# Shaping a nanobody to a pentapeptide repeat protein

A binding site made of loops, with acidic side chains, amides and exposed backbone lying among a few hydrophobic groups, poses a chemical problem. Every polar group that a binder covers loses water and needs a replacement partner, while the nonpolar patches need a close fit. Here a nanobody faced such a site on a pentapeptide repeat-containing protein from an unclassified Nostoc. All structures were generated by a model, and the effects on binding were predicted from them rather than measured.

Target sequence: MRGVDLCNINLEGSILIIDLSGAILRKANLRNTLWGDHCSCQEADFSGSDFTGINNESSCVFLRCNFSNTIWNQADLWQSTFEDCDLTDVNFDNADFSEVKLYG

Starting nanobody: QVQLQESGGGLVQAGGSLRLSCAASGSDEPFHLSGWYRQAPGKQRELLASINSRGNASYADSVKDRFTISRDNAKNTVYLQINSLKPEDTAVYYCNSKNRIGGGEREEYWGQGTQVTVSS

Predicted complex (target, then binder):
Amino acid sequence: MRGVDLCNINLEGSILIIDLSGAILRKANLRNTLWGDHCSCQEADFSGSDFTGINNESSCVFLRCNFSNTIWNQADLWQSTFEDCDLTDVNFDNADFSEVKLYG
Amino acid sequence: QVQLQESGGGLVQAGGSLRLSCAASGSDEPFHLSGWYRQAPGKQRELLASINSRGNASYADSVKDRFTISRDNAKNTVYLQINSLKPEDTAVYYCNSKNRIGGGEREEYWGQGTQVTVSS
């Protein structure tokens, strides 16, 4: 998916088992998505996207992703890791980030 | 001791519908995440639909327009409505539920499966 332009894509309610590393998903609708077992994503641009209600089947690892200006209302990414990610202006209202690890 | 019991499978003609149920015993609280999987002979088990304790539901693209997952917390039961059935949907359908336990541990429970057979 590297360099693939998926800006403004509507993936609401989807189970995501695809590796989105390197993809460009600015302002995407990712509401109520479920991220598959041991998902890993690096160097993706999710800036401005809506992650409301996101869940994971198992822990996820996000490395060097851009999550600036994203919404995480009701998000639950238990035991997931964010390493060297841009989290500027993120809205965590009503998010459950228990056991989430932040590095960098 | 937590046990999951599926029901609602059976033989149905193409275009038909079934409602699968997954009743849980041995737990007083809604599971953190519950889902339905299926496995056809010779194929890998696939996740079809998932629902969390808040009621947020997610679907595989292959079934997104035809399947609906729901839950009834009072009955501790998760449902899968499966509509517009095709012969390709023939499989054993399994429910799965997950809870968190302290210290970063997770418990996972599976039902024994219910057969869905779709004739053309």
């Amino acid at each position: 998916m590297r360099g693939v332009d998926l800006c403004n894509i509507n993936l609401e309610g989807s189970i995501l088992i695809i590796d989105l590393s390197g993809a460009i998903l600015r302002k995407a609708n990712l509401r109520n998505t479920l991220w598959g077992d041991h998902c890993s994503c690096q160097e993706a641009d999710f800036s401005g996207s809506d992650f409301t209600g996101i869940n994971n089947e198992s822990s996820c690892v996000f490395l060097r992703c851009n999550f600036s200006n994203t919404i995480w209302n009701q998000a639950d990414l238990w035991q997931s890791t964010f390493e060297d990610c841009d989290l500027t202006d993120v809205n965590f209202d009503n998010a459950d980030f228990s056991e989430v690890k932040l590095y960098g | 001791q937590v046990q999951l019991q599926e029901s609602g499978g059976g033989l149905v003609q193409a275009g038909g519908s079934l409602r699968l149920s997954c009743a849980a015993s041995g737990s007083d609280e809604p599971f953190h995440l519950s889902g339905w999987y299926r496995q056809a002979p010779g194929k890998q088990r696939e996740l079809l639909a998932s629902i969390n304790s808040r009621g947020n539901a997610s679907y595989a693209d292959s079934v997104k327009d035809r399947f609906t997952i729901s839950r009834d917390n009072a009955k501790n039961t998760v449902y899968l409505q499966i509509n517009s059935l095709k012969p390709e949907d023939t499989a054993v359908y399994y429910c799965n539920s997950k809870n968190r336990i302290g210290g970063g541990e997770r418990e996972e429970y599976w039902g024994q499966g219910t057969q869905v057979t779709v004739s053309s």

Residues are numbered sequentially along each chain, not by an antibody scheme. Each step made one or more swaps in the baseline, the best design up to that point, and was compared with it.

## Step 1: His32→Arg

With His32→Arg in CDR1, predicted affinity was higher. The histidine had hydrogen-bonded to target Asp76. Arginine instead bonded to the target's Asn56 side chain and the backbone of Asn56 and Glu57, and lay against Trp78, while binder Arg106 gave up its contacts with Glu57 and Trp78.

A long side chain with several hydrogen-bond donors probably suited this mix of backbone oxygens and aromatic surface. The variant became the baseline.

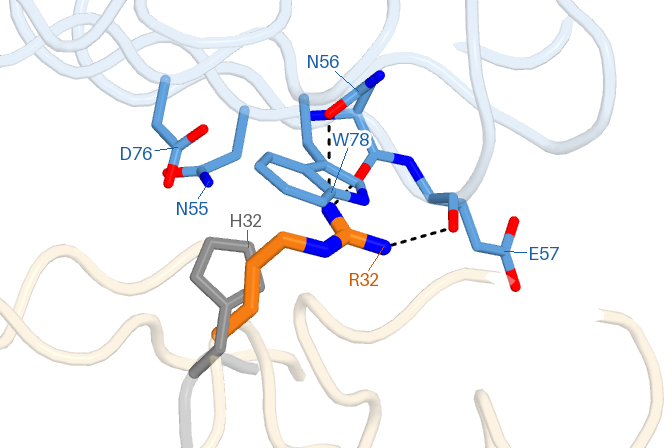
His32→Arg near target Asn56, Glu57, Asp76 and Trp78, with the old side chain gray, the new one orange and target residues blue. Dashes in these pictures mark polar contacts in a single prediction; only those that persist from model to model count as bonds in the text.

## Step 2: Arg100→Leu + Ile101→Val

The CDR3 pair Arg100→Leu + Ile101→Val was predicted to bind far more weakly. Arg100 had formed salt bridges with target Asp76 and Asp96 and rested on Trp78. The nanobody now sat differently, with Leu100 against target Ile15, Leu34 and Gly36, and Val101 lacked even the isoleucine's faint touch on Trp78.

Losing a charged anchor was the likely cause, though the swaps were not separated. Neither was kept.

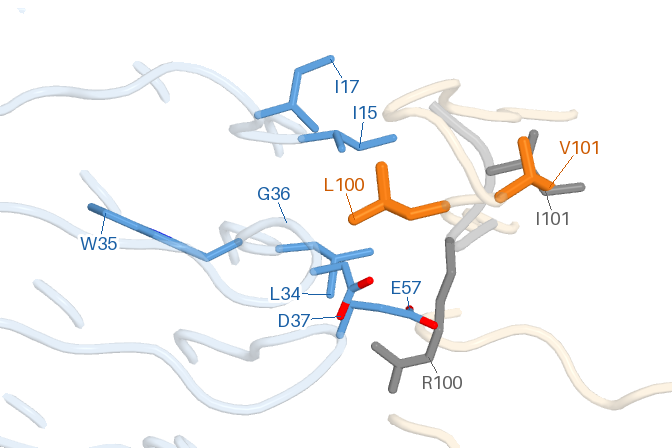
Arg100→Leu + Ile101→Val near target Ile15, Leu34 and Gly36, with the old binder laid onto the new pose.

## Step 3: Tyr59→Gln + Gly102→Thr

Predicted binding was reduced by Tyr59→Gln + Gly102→Thr. In CDR2, the backbone of Tyr59 had paired with that of target Gly13 and Ile15, but glutamine held only Gly13. Thr102, in CDR3, just grazed target Glu99, and binder Arg32 left Trp78 and the Glu57 backbone for Asp76.

The ring may have helped position the backbone for pairing, but either swap could have been responsible. The baseline stayed.

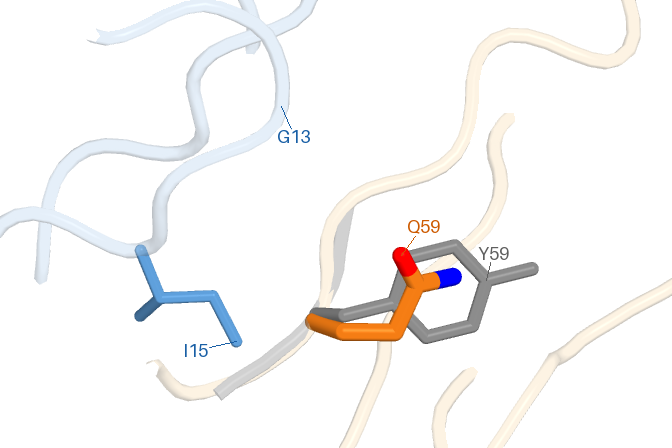
Tyr59→Gln beside target Gly13 and Ile15.

## Step 4: Leu33→Tyr + Ser58→Arg

Together, Leu33→Tyr + Ser58→Arg were expected to hurt badly. Leu33 in CDR1 had packed against target Leu34, Asn55 and Glu57, and Ser58 in CDR2 had hydrogen-bonded to the backbone of target Asn32.

The variant could not be placed reliably, so its contacts were unknown. Both replacements were larger, which suggested crowding, and both were dropped.

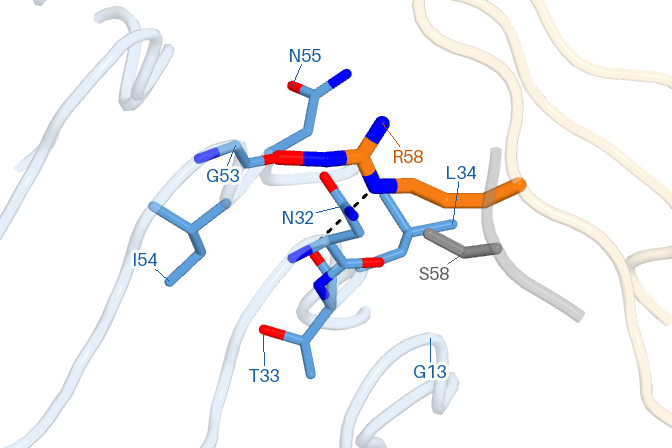
Ser58→Arg near target Asn32, Thr33 and Leu34.

## Step 5: Ser50→His + Ile101→Tyr

Predicted affinity was much lower with Ser50→His + Ile101→Tyr. His50 in CDR2 packed on target Leu34, which serine had hardly reached, while Tyr101 only brushed target Trp78, Gln79 and Glu99. Binder Ser58 lost its bond to the target's Asn32 backbone.

A rigid ring may have disturbed its neighbours, but these contacts did not fully explain so large a drop. The pair was discarded.

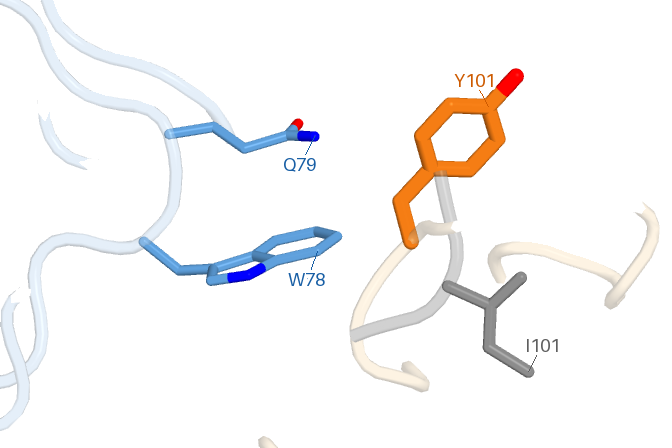
Ile101→Tyr near target Trp78 and Gln79.

## Step 6: Lys98→Ala

Lys98→Ala in CDR3 was predicted to diminish binding. The lysine had only skimmed target Glu57, yet without it the pose shifted. Binder Arg32 lost its bonds to the backbone of target Asn56 and Glu57, and Arg100 lost its salt bridge to target Asp96.

A residue with little direct contact can still matter, here perhaps by offsetting nearby negative charge or supporting the loop. Lysine stayed.

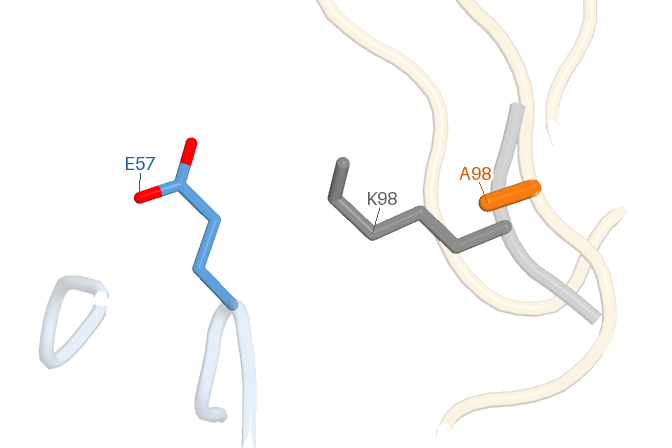
Lys98→Ala near target Glu57.

## Step 7: Leu33→Tyr

On its own, Leu33→Tyr was expected to hurt, though less than the pair in step 4. Tyrosine kept the packing on target Asn55 and Glu57 and bonded to Asp76, but lost Leu34. Binder Arg32 traded its hydrogen bonds to target Asn56 and Glu57 for salt bridges with Asp76 and Asp96, and Lys98 paired with target Glu57.

The new salt bridges apparently did not repay the lost fit, and leucine was retained. The milder result also implicated Ser58→Arg in the earlier drop.

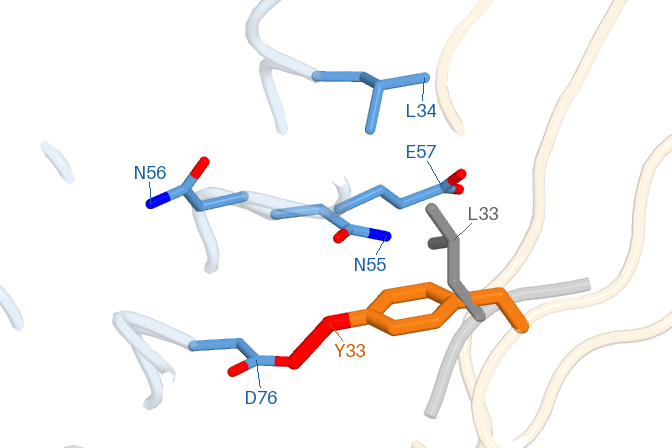
Leu33→Tyr among target Leu34, Asn55, Glu57 and Asp76.

## Step 8: Asn52→Gln

The nanobody was predicted to bind more weakly after Asn52→Gln in CDR2. The longer amide still packed on target Asn55, but its hydrogen bond moved from that residue to the backbone of target Gly53. Binder Asn56 gained a bond to target Asn32, while Arg54 and Arg32 lost theirs to the backbone of target Asn94 and Glu57, respectively.

One extra methylene seemed enough to upset the surrounding network, so the baseline was unchanged.

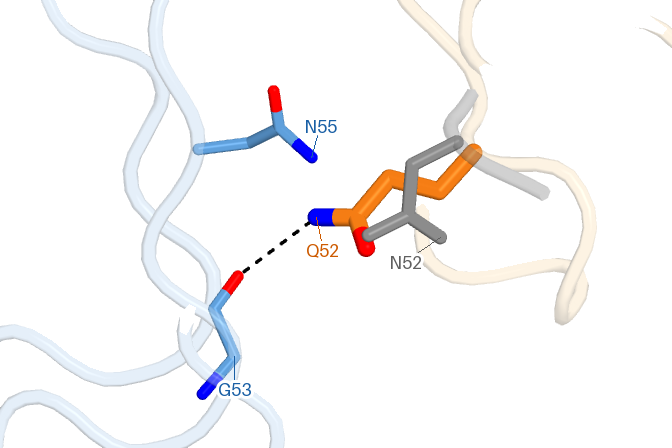
Asn52→Gln beside target Gly53 and Asn55.

## Step 9: Arg100→Met

Arg100→Met was predicted to diminish binding sharply. The salt bridges to target Asp76 and Asp96 vanished, as did the packing on Trp78, and the nanobody took a different pose with methionine against target Ile15, Ile17 and Gly36.

This echoed step 2 without a second swap. Methionine is long and flexible but uncharged, so the arginine's charged tip was probably what held CDR3 at the aspartates. Arg100 remained.

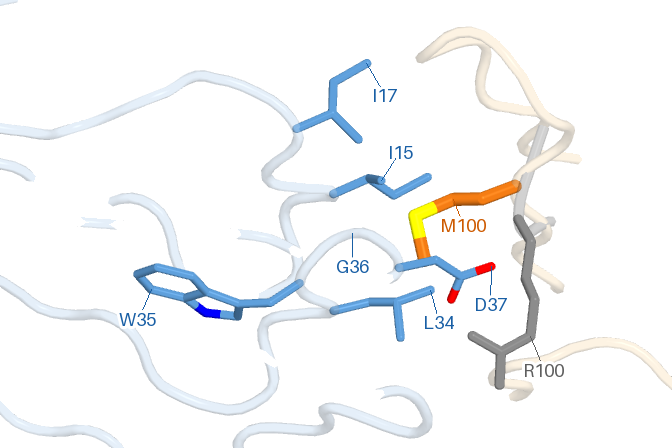
Arg100→Met near target Ile15, Ile17 and Gly36, with the old binder laid onto the new pose.

## Step 10: Arg32→Asn + Lys98→Met

With Arg32→Asn + Lys98→Met, predicted binding was greatly reduced, and no dependable pose emerged. The pair removed the arginine that engaged target Asn56, Glu57 and Trp78, along with the lysine beside Glu57.

Taking positive charge away from this acidic region plausibly explained the loss, although each swap's share was unknown. Neither went forward.

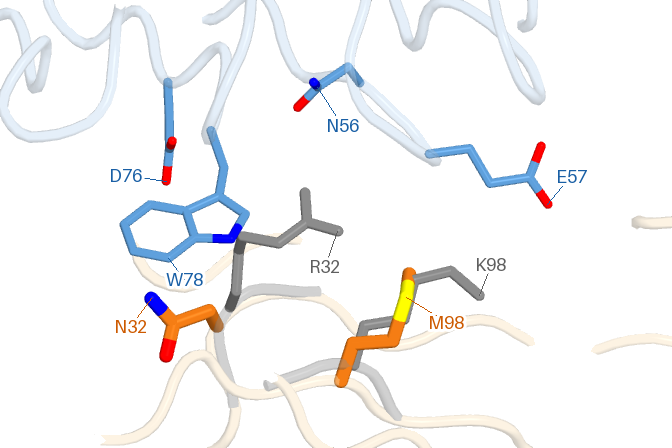
Arg32→Asn + Lys98→Met near target Asn56, Glu57, Asp76 and Trp78, with the variant laid onto the earlier design's pose.

## Step 11: Ser58→Asp

Ser58→Asp was expected to hurt severely. Serine had bonded to the backbone of target Asn32, whereas the aspartate variant found no convincing placement.

A serine hydroxyl can donate a hydrogen bond to a backbone carbonyl. A carboxylate cannot, and is also costly to strip of water. The swap was set aside.

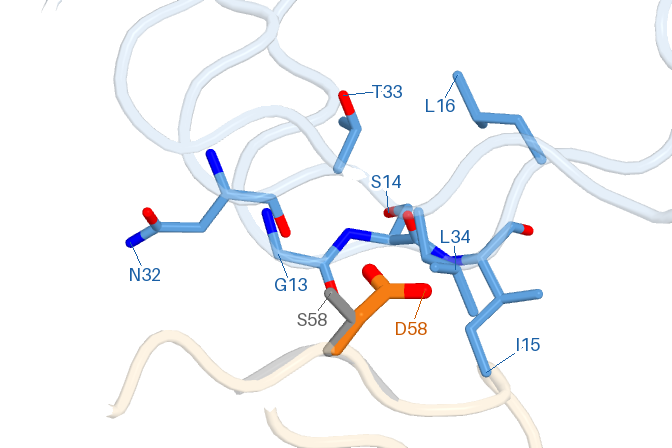
Ser58→Asp near target Asn32, Thr33 and Leu34, with the variant laid onto the earlier design's pose.

## Step 12: Ser58→Leu

Predicted affinity was far lower for Ser58→Leu, again with no trustworthy pose. Leucine has no charge, so charge alone could not account for the sensitivity here.

Arginine, aspartate and leucine are all bigger than serine, which suggested a tight space beside the target's Asn32 backbone that suited a small hydroxyl. Serine was kept.

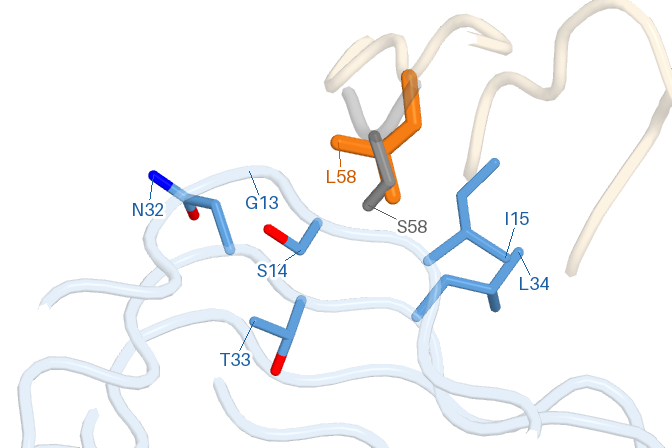
Ser58→Leu near target Asn32, Thr33 and Leu34.

## Step 13: Asn56→Ile

Asn56→Ile in CDR2 was predicted to boost binding. Both the old and new side chains packed against target Asn32, so the contacts offered little explanation.

The binder's asparagine had made no steady hydrogen bond to the target, and a nonpolar group may have covered that surface at a lower cost in lost water. Ile56 joined Arg32 in the baseline.

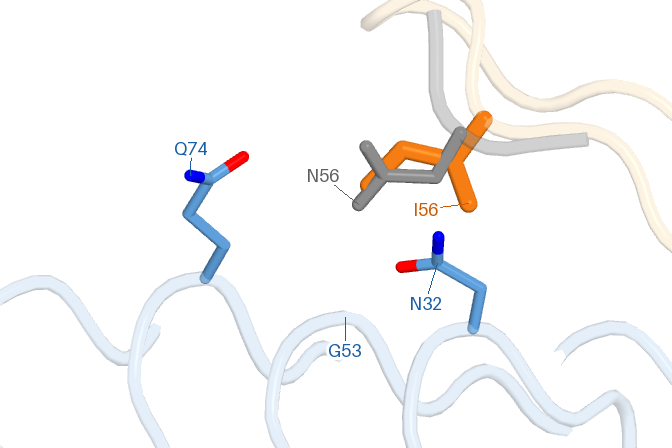
Asn56→Ile beside target Asn32, Gly53 and Gln74.

## Step 14: Ser50→Arg + Ile101→Met

The variant carrying Ser50→Arg + Ile101→Met was predicted to bind more tightly. Serine had only grazed target Ile15 and Leu34, whereas Arg50 packed on Leu34 and formed a salt bridge with Glu57. Met101, like isoleucine, scarcely touched target Trp78. Binder Lys98 gained a salt bridge and a backbone hydrogen bond with target Glu57, and framework Lys64 settled against target Gly13.

Unlike the histidine of step 5, arginine offered a flexible stem and a dependable charge. That made it the likelier contributor, but neither swap was tested alone. Both entered the baseline.

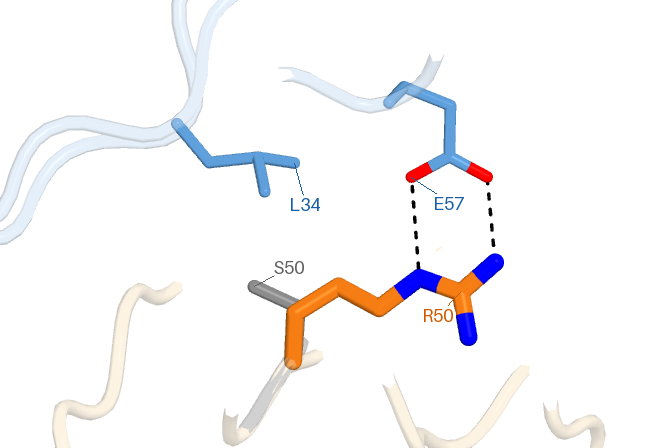
Ser50→Arg beside target Leu34 and Glu57.

## Step 15: Tyr59→Phe

Tyr59→Phe left predicted binding essentially unchanged. Phenylalanine preserved the backbone pairing with target Gly13 and Ile15, so the hydroxyl appeared dispensable.

Set beside the glutamine of step 3, this hinted that the ring was the useful part. With nothing gained, tyrosine stayed.

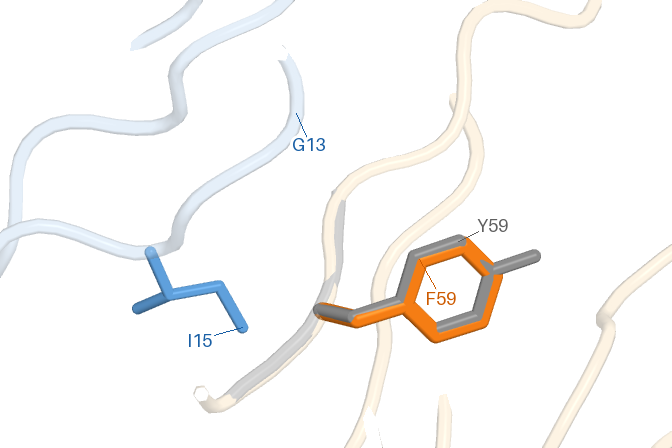
Tyr59→Phe beside target Gly13 and Ile15.

## Step 16: Ser58→Asp

Repeated on the updated baseline, Ser58→Asp was predicted to bind much more weakly. The serine now packed on target Leu34 as well as bonding to the Asn32 backbone, and replacing it once more left the pose unresolved.

The gains elsewhere had evidently not made room for a carboxylate, and the swap was not adopted.

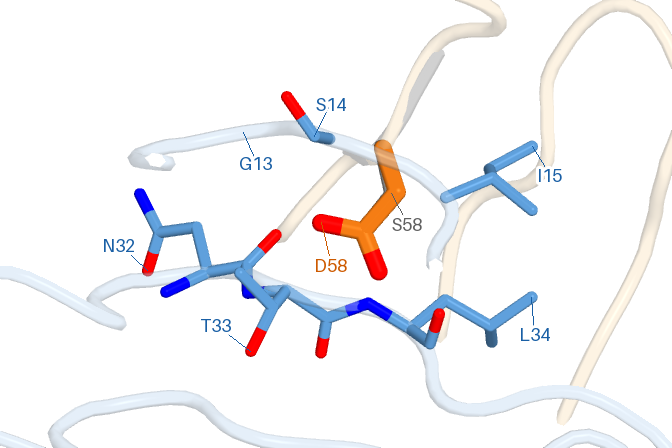
Ser58→Asp near target Asn32, Thr33 and Leu34, with the variant laid onto the earlier design's pose.

## Step 17: Arg54→Glu

Predicted binding was strongly reduced by Arg54→Glu in CDR2. Arginine had lain against target Gln74 and bonded to the backbone of Asn94, while the glutamate variant had no reliable pose.

The swap removed a hydrogen-bond donor and probably brought negative charge too close to target Asp96. Arginine was retained.

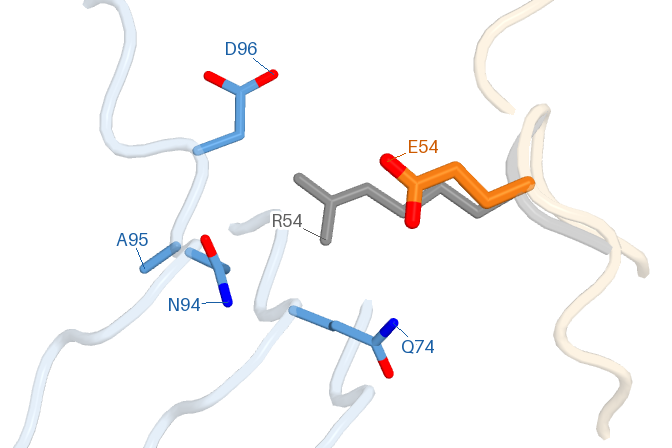
Arg54→Glu near target Gln74, Asn94 and Asp96.

## The resulting design

The best design was that of step 14, carrying His32→Arg + Ser50→Arg + Asn56→Ile + Ile101→Met. Its predicted affinity was much higher than that of the starting nanobody, and its interface was modelled with confidence.

Final sequence: QVQLQESGGGLVQAGGSLRLSCAASGSDEPFRLSGWYRQAPGKQRELLARINSRGIASYADSVKDRFTISRDNAKNTVYLQINSLKPEDTAVYYCNSKNRMGGGEREEYWGQGTQVTVSS

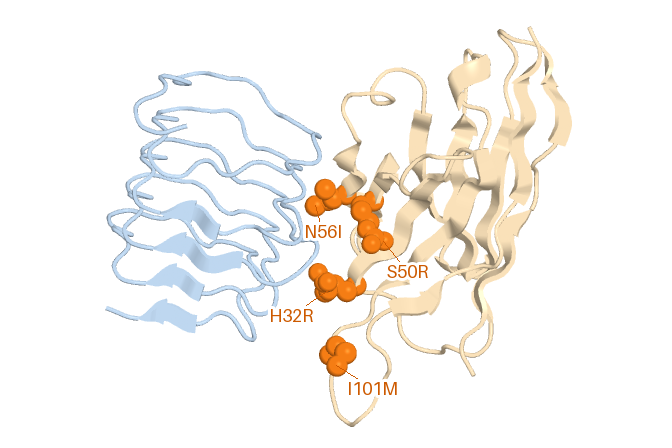
The whole final complex, with the target pale blue, the binder pale orange and side chains that differ from the start shown as orange spheres.

## What this target wants

The predictions favored long, positively charged binder side chains facing the target's acids and exposed backbone. Arg100 bridged Asp76 and Asp96, Arg32 engaged Asn56 and Glu57, and both lay on Trp78. Arg50 and Lys98 paired with Glu57, while Arg54 reached the Asn94 backbone.

Elsewhere they favored a close fit: binder Leu33 on target Leu34, a short amide at binder position 52, a small hydroxyl at 58, and nonpolar Ile56 against target Asn32, Gly53 and Gln74. Either tyrosine or phenylalanine at 59 supported backbone pairing with target Gly13 and Ile15. Framework residues Tyr37, Leu47, Asp61 and Lys64 also made contacts but were never varied.

The changes to avoid, by these predictions, were neutralizing binder positions 98 or 100, placing an acid at 54 or 58, and enlarging 33, 52 or 58. New contacts were of little use when they displaced the existing backbone hydrogen bonds.